# A nanobody against a Hyphomicrobiales helix-turn-helix protein

The target is a helix-turn-helix protein from Hyphomicrobiales, possibly a single domain of it: MTTAAQLAQWRDKAGVTPVQMAAAMGISPAIYADLEAGTLPIEPIHGVAAKWALLRIAVETHDGEIAAMDTELLQLVLAASRLIGRLGDTCG

The starting nanobody is: EVQLVESGGGQVETGGSLRLSCQASGSWDLVLAMAWFRQRPGKEREFVATIRIVKGSTTYGSSVKGRFTISRDNAKSTVYLQMNSLKPEDTAVYYCYAVLVGSSSWGQGTQVTVSS

The site comprises target residues D12, V19, Q20, A23, A24, R56, E60 and T61 in helices, and G15, V16, T17, H62 and D63 in loops. Numbering is sequential along each chain and follows no antibody scheme. All structures and outcomes here are predictions, with no affinity measurements behind them. Replacements are always in the binder, and each round is compared with the current lead, initially the starting design.

## The three CDRs across the site

Round 1 combines D29->M, L32->E and V54->N. Binder D29 hydrogen-bonds through its backbone to target Q20, L32 rests against target Q20 and T61, and V54 against target G15. The calculation strongly disfavors the set. The variant has no reliable placement on the target. A carboxylate may be a poor substitute for the packed leucine, but the three effects cannot be separated.

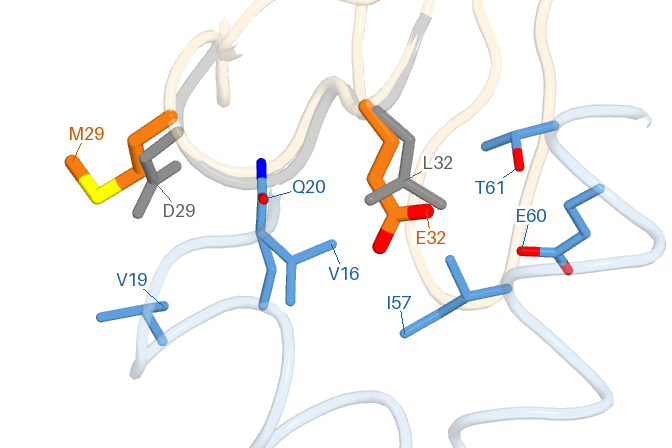
L32->E and D29->M, overlaid on the earlier pose near target V19, Q20, E60 and T61, with old side chains gray, new ones orange and target residues blue. Only one of the repeated predictions is pictured each time, with dashes for its possible hydrogen bonds; a bond that most other predictions lack is treated as absent in the text.

Round 2 makes K55->R, V99->K and L100->P. Binder K55 hydrogen-bonds to the target's K13 backbone and lies against G15, while V99 packs against target E60 and L100 only grazes it. Together they are predicted to improve binding, and the variant becomes the current lead. R55 keeps the backbone bond and adds a salt bridge to target D63, while K99 and P100 touch E60 much as their predecessors do. Added positive charge plausibly suits this acidic surface, though no single replacement can take the credit.

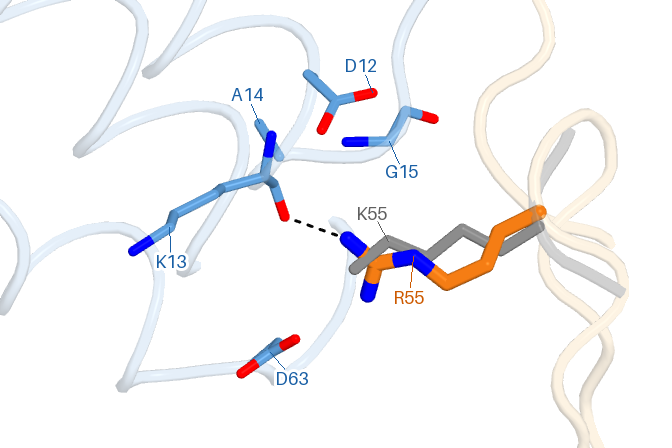
K55->R beside target D12, K13, G15 and D63.

Round 3 tests P100->H, where the proline just brushes target E60. By the model, this variant is much less likely to bind. Histidine touches E60 just as lightly, so contacts do not explain the loss. Proline may help shape CDR3, although the starting leucine shows that it is not required for docking.

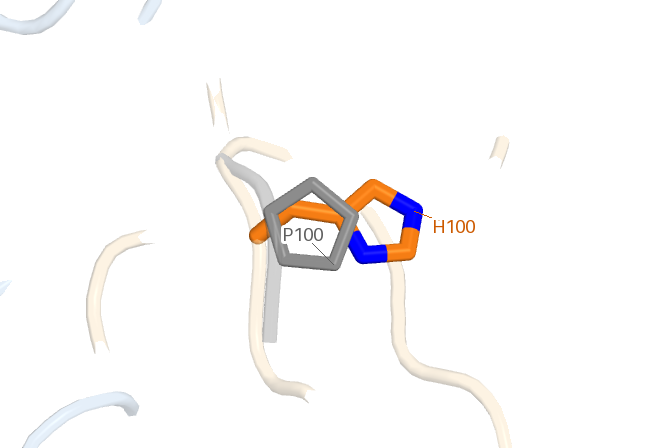
P100->H, with no target residue near enough to be drawn.

Round 4 brings D29->Y, V31->L and V101->H. Binder D29 and V31 both make backbone hydrogen bonds to target Q20, and V101 sits against target Q20, A23 and A24. The combination is predicted to be highly deleterious. No dependable pose emerges. All three side chains grow, which may crowd the helix carrying Q20.

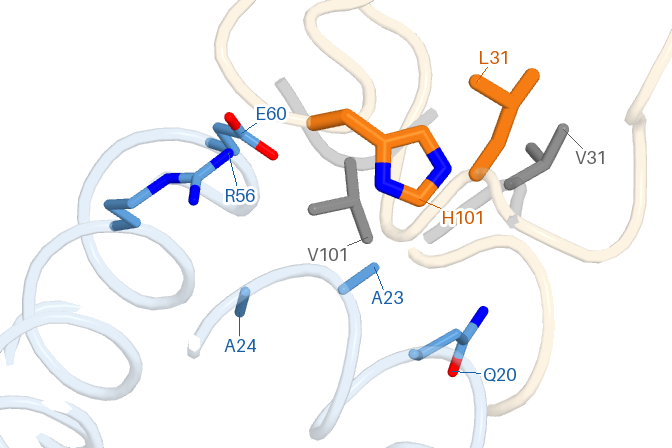
V101->H and V31->L near target Q20, A23, A24 and E60.

Round 5 introduces D29->E, A33->I and R52->K. Binder D29 has its backbone bond to target Q20, and A33 has no lasting contact. R52 hydrogen-bonds to the target backbone at A14 and G15 and leans on T61. The calculation favors this set, and all three replacements are carried forward.

E29 keeps the Q20 bond, I33 reaches target T61, and K52 forms a salt bridge with target D63. Binder R55 leaves target K13 and D63 for D12, making a salt bridge and a hydrogen bond to its backbone. Binder L32 gains packing against target E60, while G102 loses its backbone bond to that residue. The benefit may come from extra nonpolar packing and from giving each of two target aspartates its own positive partner.

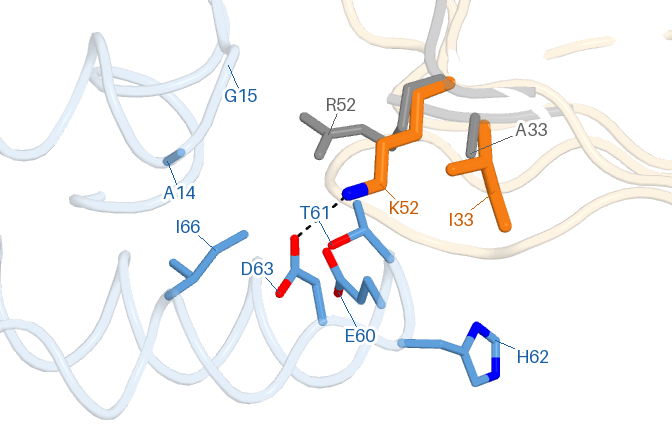
R52->K and A33->I near target A14, G15, T61 and D63.

Round 6 tries L32->F, K52->R and V101->M. Binder L32 contacts target Q20, E60 and T61, K52 pairs with target D63, and V101 covers target Q20, A23 and A24. These changes are predicted to impair binding severely. F32 additionally reaches target V16 and I57, R52 gives up the salt bridge for its earlier contacts, and M101 touches target A24 and R56. The broader reach of F32 may not make up for the lost ion pair and displaced packing at 101.

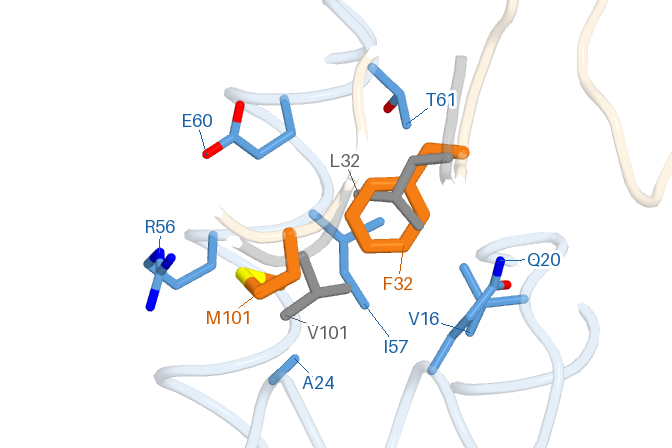
L32->F and V101->M among target V16, Q20, A24, R56, I57 and T61.

Round 7 consists of E29->D, I53->E and P100->L. Binder E29 bonds through its backbone to target Q20, I53 has no persistent contact, and P100 skims target E60. The model finds the variant far less likely to bind. Its placement is uncertain. D29 and L100 both occur in the starting design, so suspicion falls on E53, which could disturb CDR2 or repel the acidic target, but it is not tested alone.

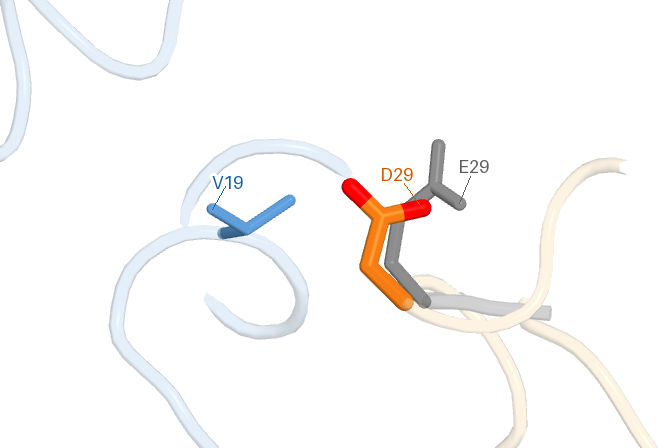
E29->D next to target V19.

Round 8 applies L30->Y, V31->A and G102->I. Binder L30 packs against target V19, V31 makes a backbone bond to target Q20, and G102 is marginally in touch with target R56 and E60. The set is heavily disfavored by the calculation. It yields no trustworthy complex. A branched side chain in place of glycine could distort CDR3, and the CDR1 changes could also spoil the fit.

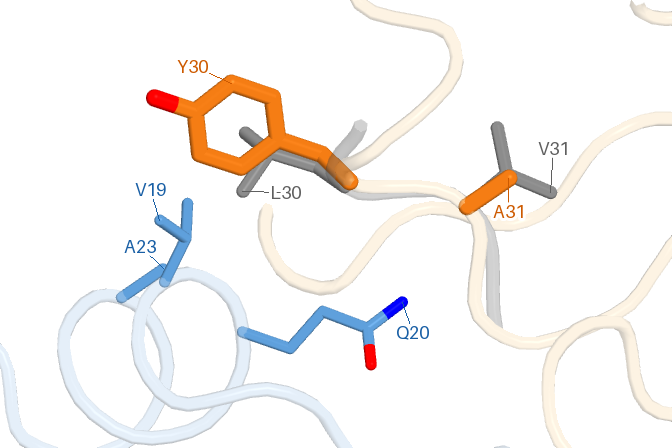
L30->Y and V31->A by target V19, Q20 and A23.

## The acidic residues D12 and E60 of the target

Round 9 makes R55->S. The arginine forms a salt bridge and a backbone hydrogen bond with target D12 and lies against G15. The replacement is predicted to impair binding. Serine holds no steady contact with the target, suggesting that this position needs the length and charge of a basic side chain.

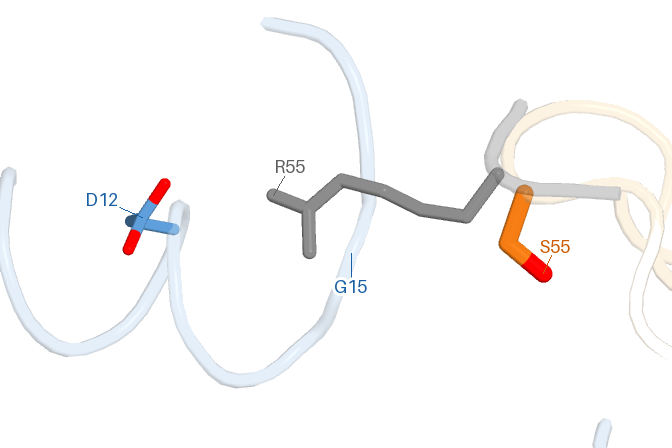
R55->S beside target D12 and G15.

Round 10 makes K99->I. In the current lead, this lysine both packs against target E60 and forms a salt bridge with it. The calculation disfavors the change. Isoleucine keeps the packing but cannot pair with the carboxylate, so the missing charge is the likely cause.

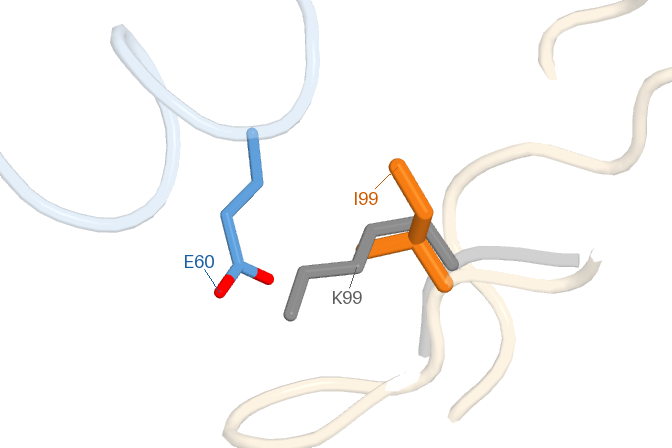
K99->I beside target E60.

## CDR1 and CDR3 around target Q20 and E60

Round 11 examines V101->N, at the valine resting on target Q20, A23 and A24. The variant is much less likely to bind, by the model. Asparagine leaves that patch and only grazes target R56 and E60. Binder K99 loses its salt bridge, while L32 picks up target I57. A polar amide probably suits the two alanine methyl groups poorly, and its effect seems to spread along the loop.

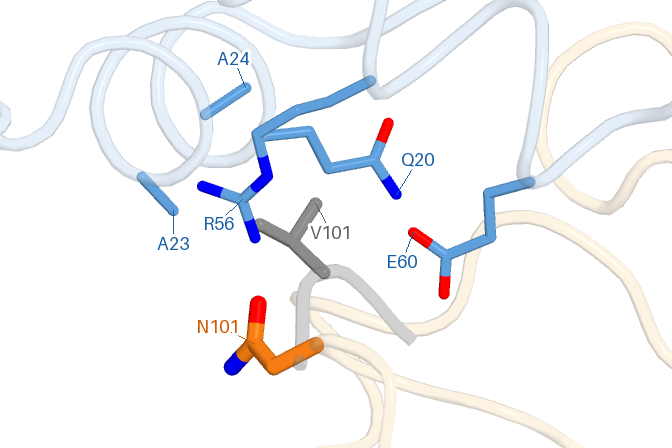
V101->N near target Q20, A23, A24, R56 and E60.

Round 12 joins L32->A, V54->G and V101->I. Binder L32 packs against target Q20, E60 and T61, V54 lightly brushes target G15, T17 and Q20, and V101 meets target Q20, A23 and A24. The predicted effect is strongly deleterious. The model cannot settle on a pose. Trimming positions 32 and 54 removes nonpolar surface, so this result does not show whether isoleucine alone would be tolerated at 101.

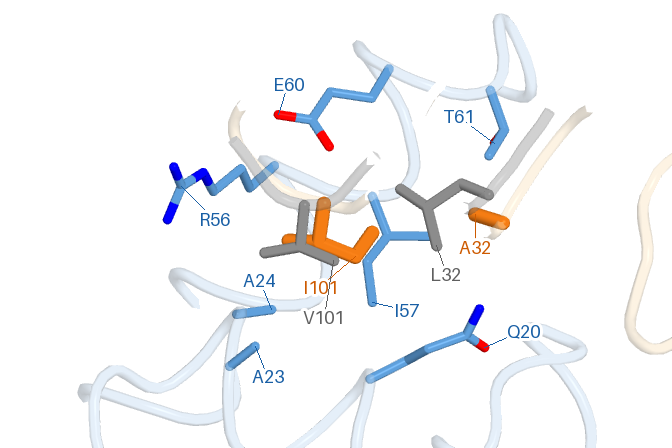
V101->I and L32->A near target Q20, A23, A24, E60 and T61.

Round 13 tests S104->E, at a serine with no regular target contact. It is predicted to be beneficial and joins the current lead. The glutamate makes no steady contact either, but binder G102 regains its backbone hydrogen bond to target E60. An indirect effect on the shape of CDR3 is a reasonable guess.

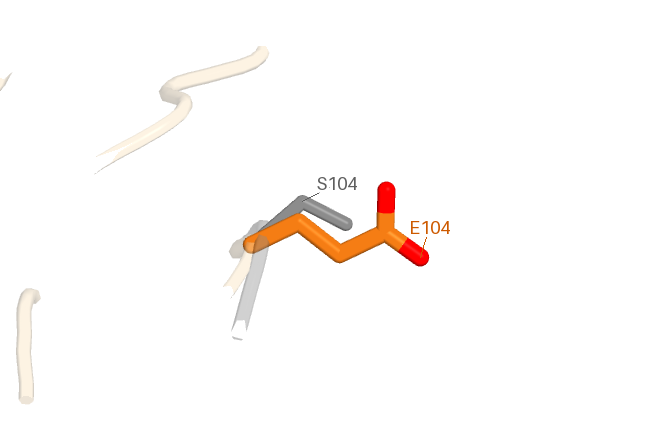
S104->E, with no target residue within drawing range.

Round 14 makes L32->D, at the leucine lying against target Q20, E60 and T61. This is predicted to impair binding greatly. No convincing pose is found. Aspartate removes nonpolar packing and would put a negative charge near target E60, a problem that the glutamate of round 1 may share.

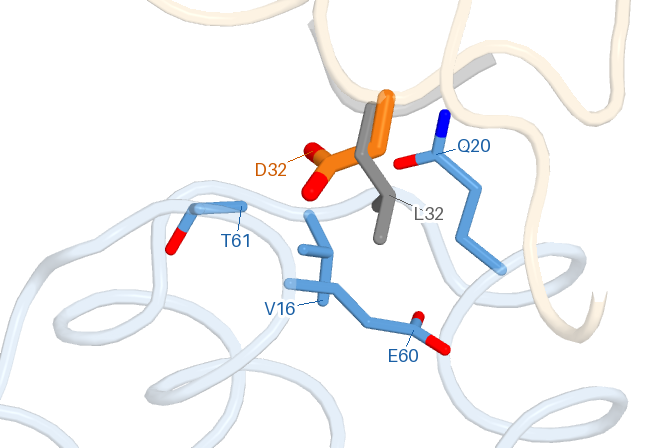
L32->D, overlaid on the earlier pose near target V16, Q20, E60 and T61.

Round 15 combines E29->F, I33->K and K99->V. Binder E29 has the backbone bond to target Q20, I33 packs against target T61, and K99 packs and pairs with target E60. The calculation disfavors the trio by a wide margin. F29 keeps the bond and adds target V19, and K33 stays on T61 while hydrogen-bonding to target H62 and the E60 backbone. V99 retains only packing. The lost salt bridge probably contributes, as in round 10, but the contacts do not account for the size of the drop.

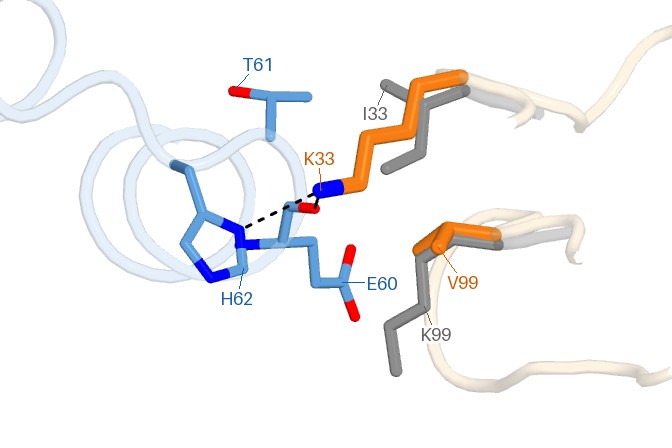
I33->K and K99->V near target E60, T61 and H62.

Round 16 makes E29->D, V31->D and G102->A. All three original residues hydrogen-bond through their backbones, E29 and V31 to target Q20 and G102 to target E60. By the model, binding becomes far less likely. The variant cannot be positioned with confidence. Side chains influence backbone geometry, so a new charge at 31 or a methyl group at 102 could disrupt these bonds.

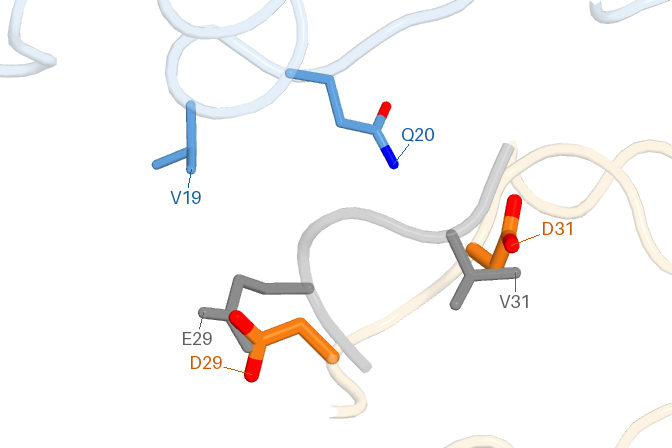
E29->D and V31->D, overlaid on the earlier pose near target V19 and Q20.

Round 17 tests L32->F alone, again replacing the leucine against target Q20, E60 and T61. It is predicted to be highly deleterious. Unlike the phenylalanine variant of round 6, this one has no reliable pose. Both fare badly, suggesting that the ring is too bulky or the wrong shape here.

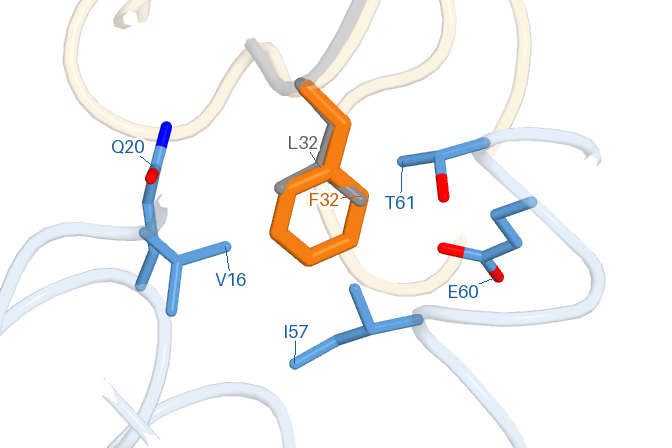
L32->F among target V16, Q20, I57, E60 and T61.

## The assembled interface

The best design overall comes from round 13 and carries D29->E, A33->I, R52->K, K55->R, V99->K, L100->P and S104->E. The calculation favors it strongly over the start and models its interface with confidence.

Its sequence is: EVQLVESGGGQVETGGSLRLSCQASGSWELVLIMAWFRQRPGKEREFVATIKIVRGSTTYGSSVKGRFTISRDNAKSTVYLQMNSLKPEDTAVYYCYAKPVGSESWGQGTQVTVSS

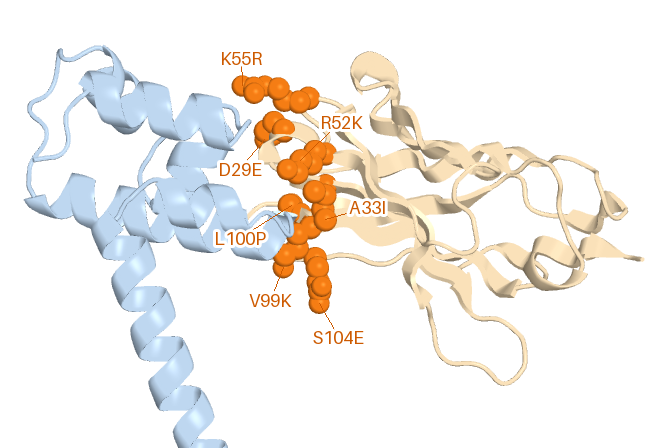
The final complex, with the target pale blue, the binder pale orange and side chains that differ from the start as orange spheres.

## What this target wants from a binder

The predictions favor a compact aliphatic center. Binder L32 packs against target Q20, E60 and T61, and V101 against target Q20, A23 and A24. Binder I33 adds packing on target T61, and V54 on target T17.

Around that center, the model prefers long, positive side chains facing the target's acids: binder R55 for D12, K99 for E60 and K52 for D63. Single replacements support the first two, while K52, like I33, is only tested alongside other changes.

Backbone hydrogen bonds from binder E29 and V31 to target Q20, and from G102 to target E60, complete the modelled interface. P100 and E104 are worth keeping despite little or no direct contact, possibly because they shape CDR3.

The predictions argue against an acidic or aromatic residue at binder position 32, a polar amide at 101, histidine at 100, and removing the positive charge at 55 or 99. Extra contacts alone do not make a design more favored, as rounds 6 and 15 show.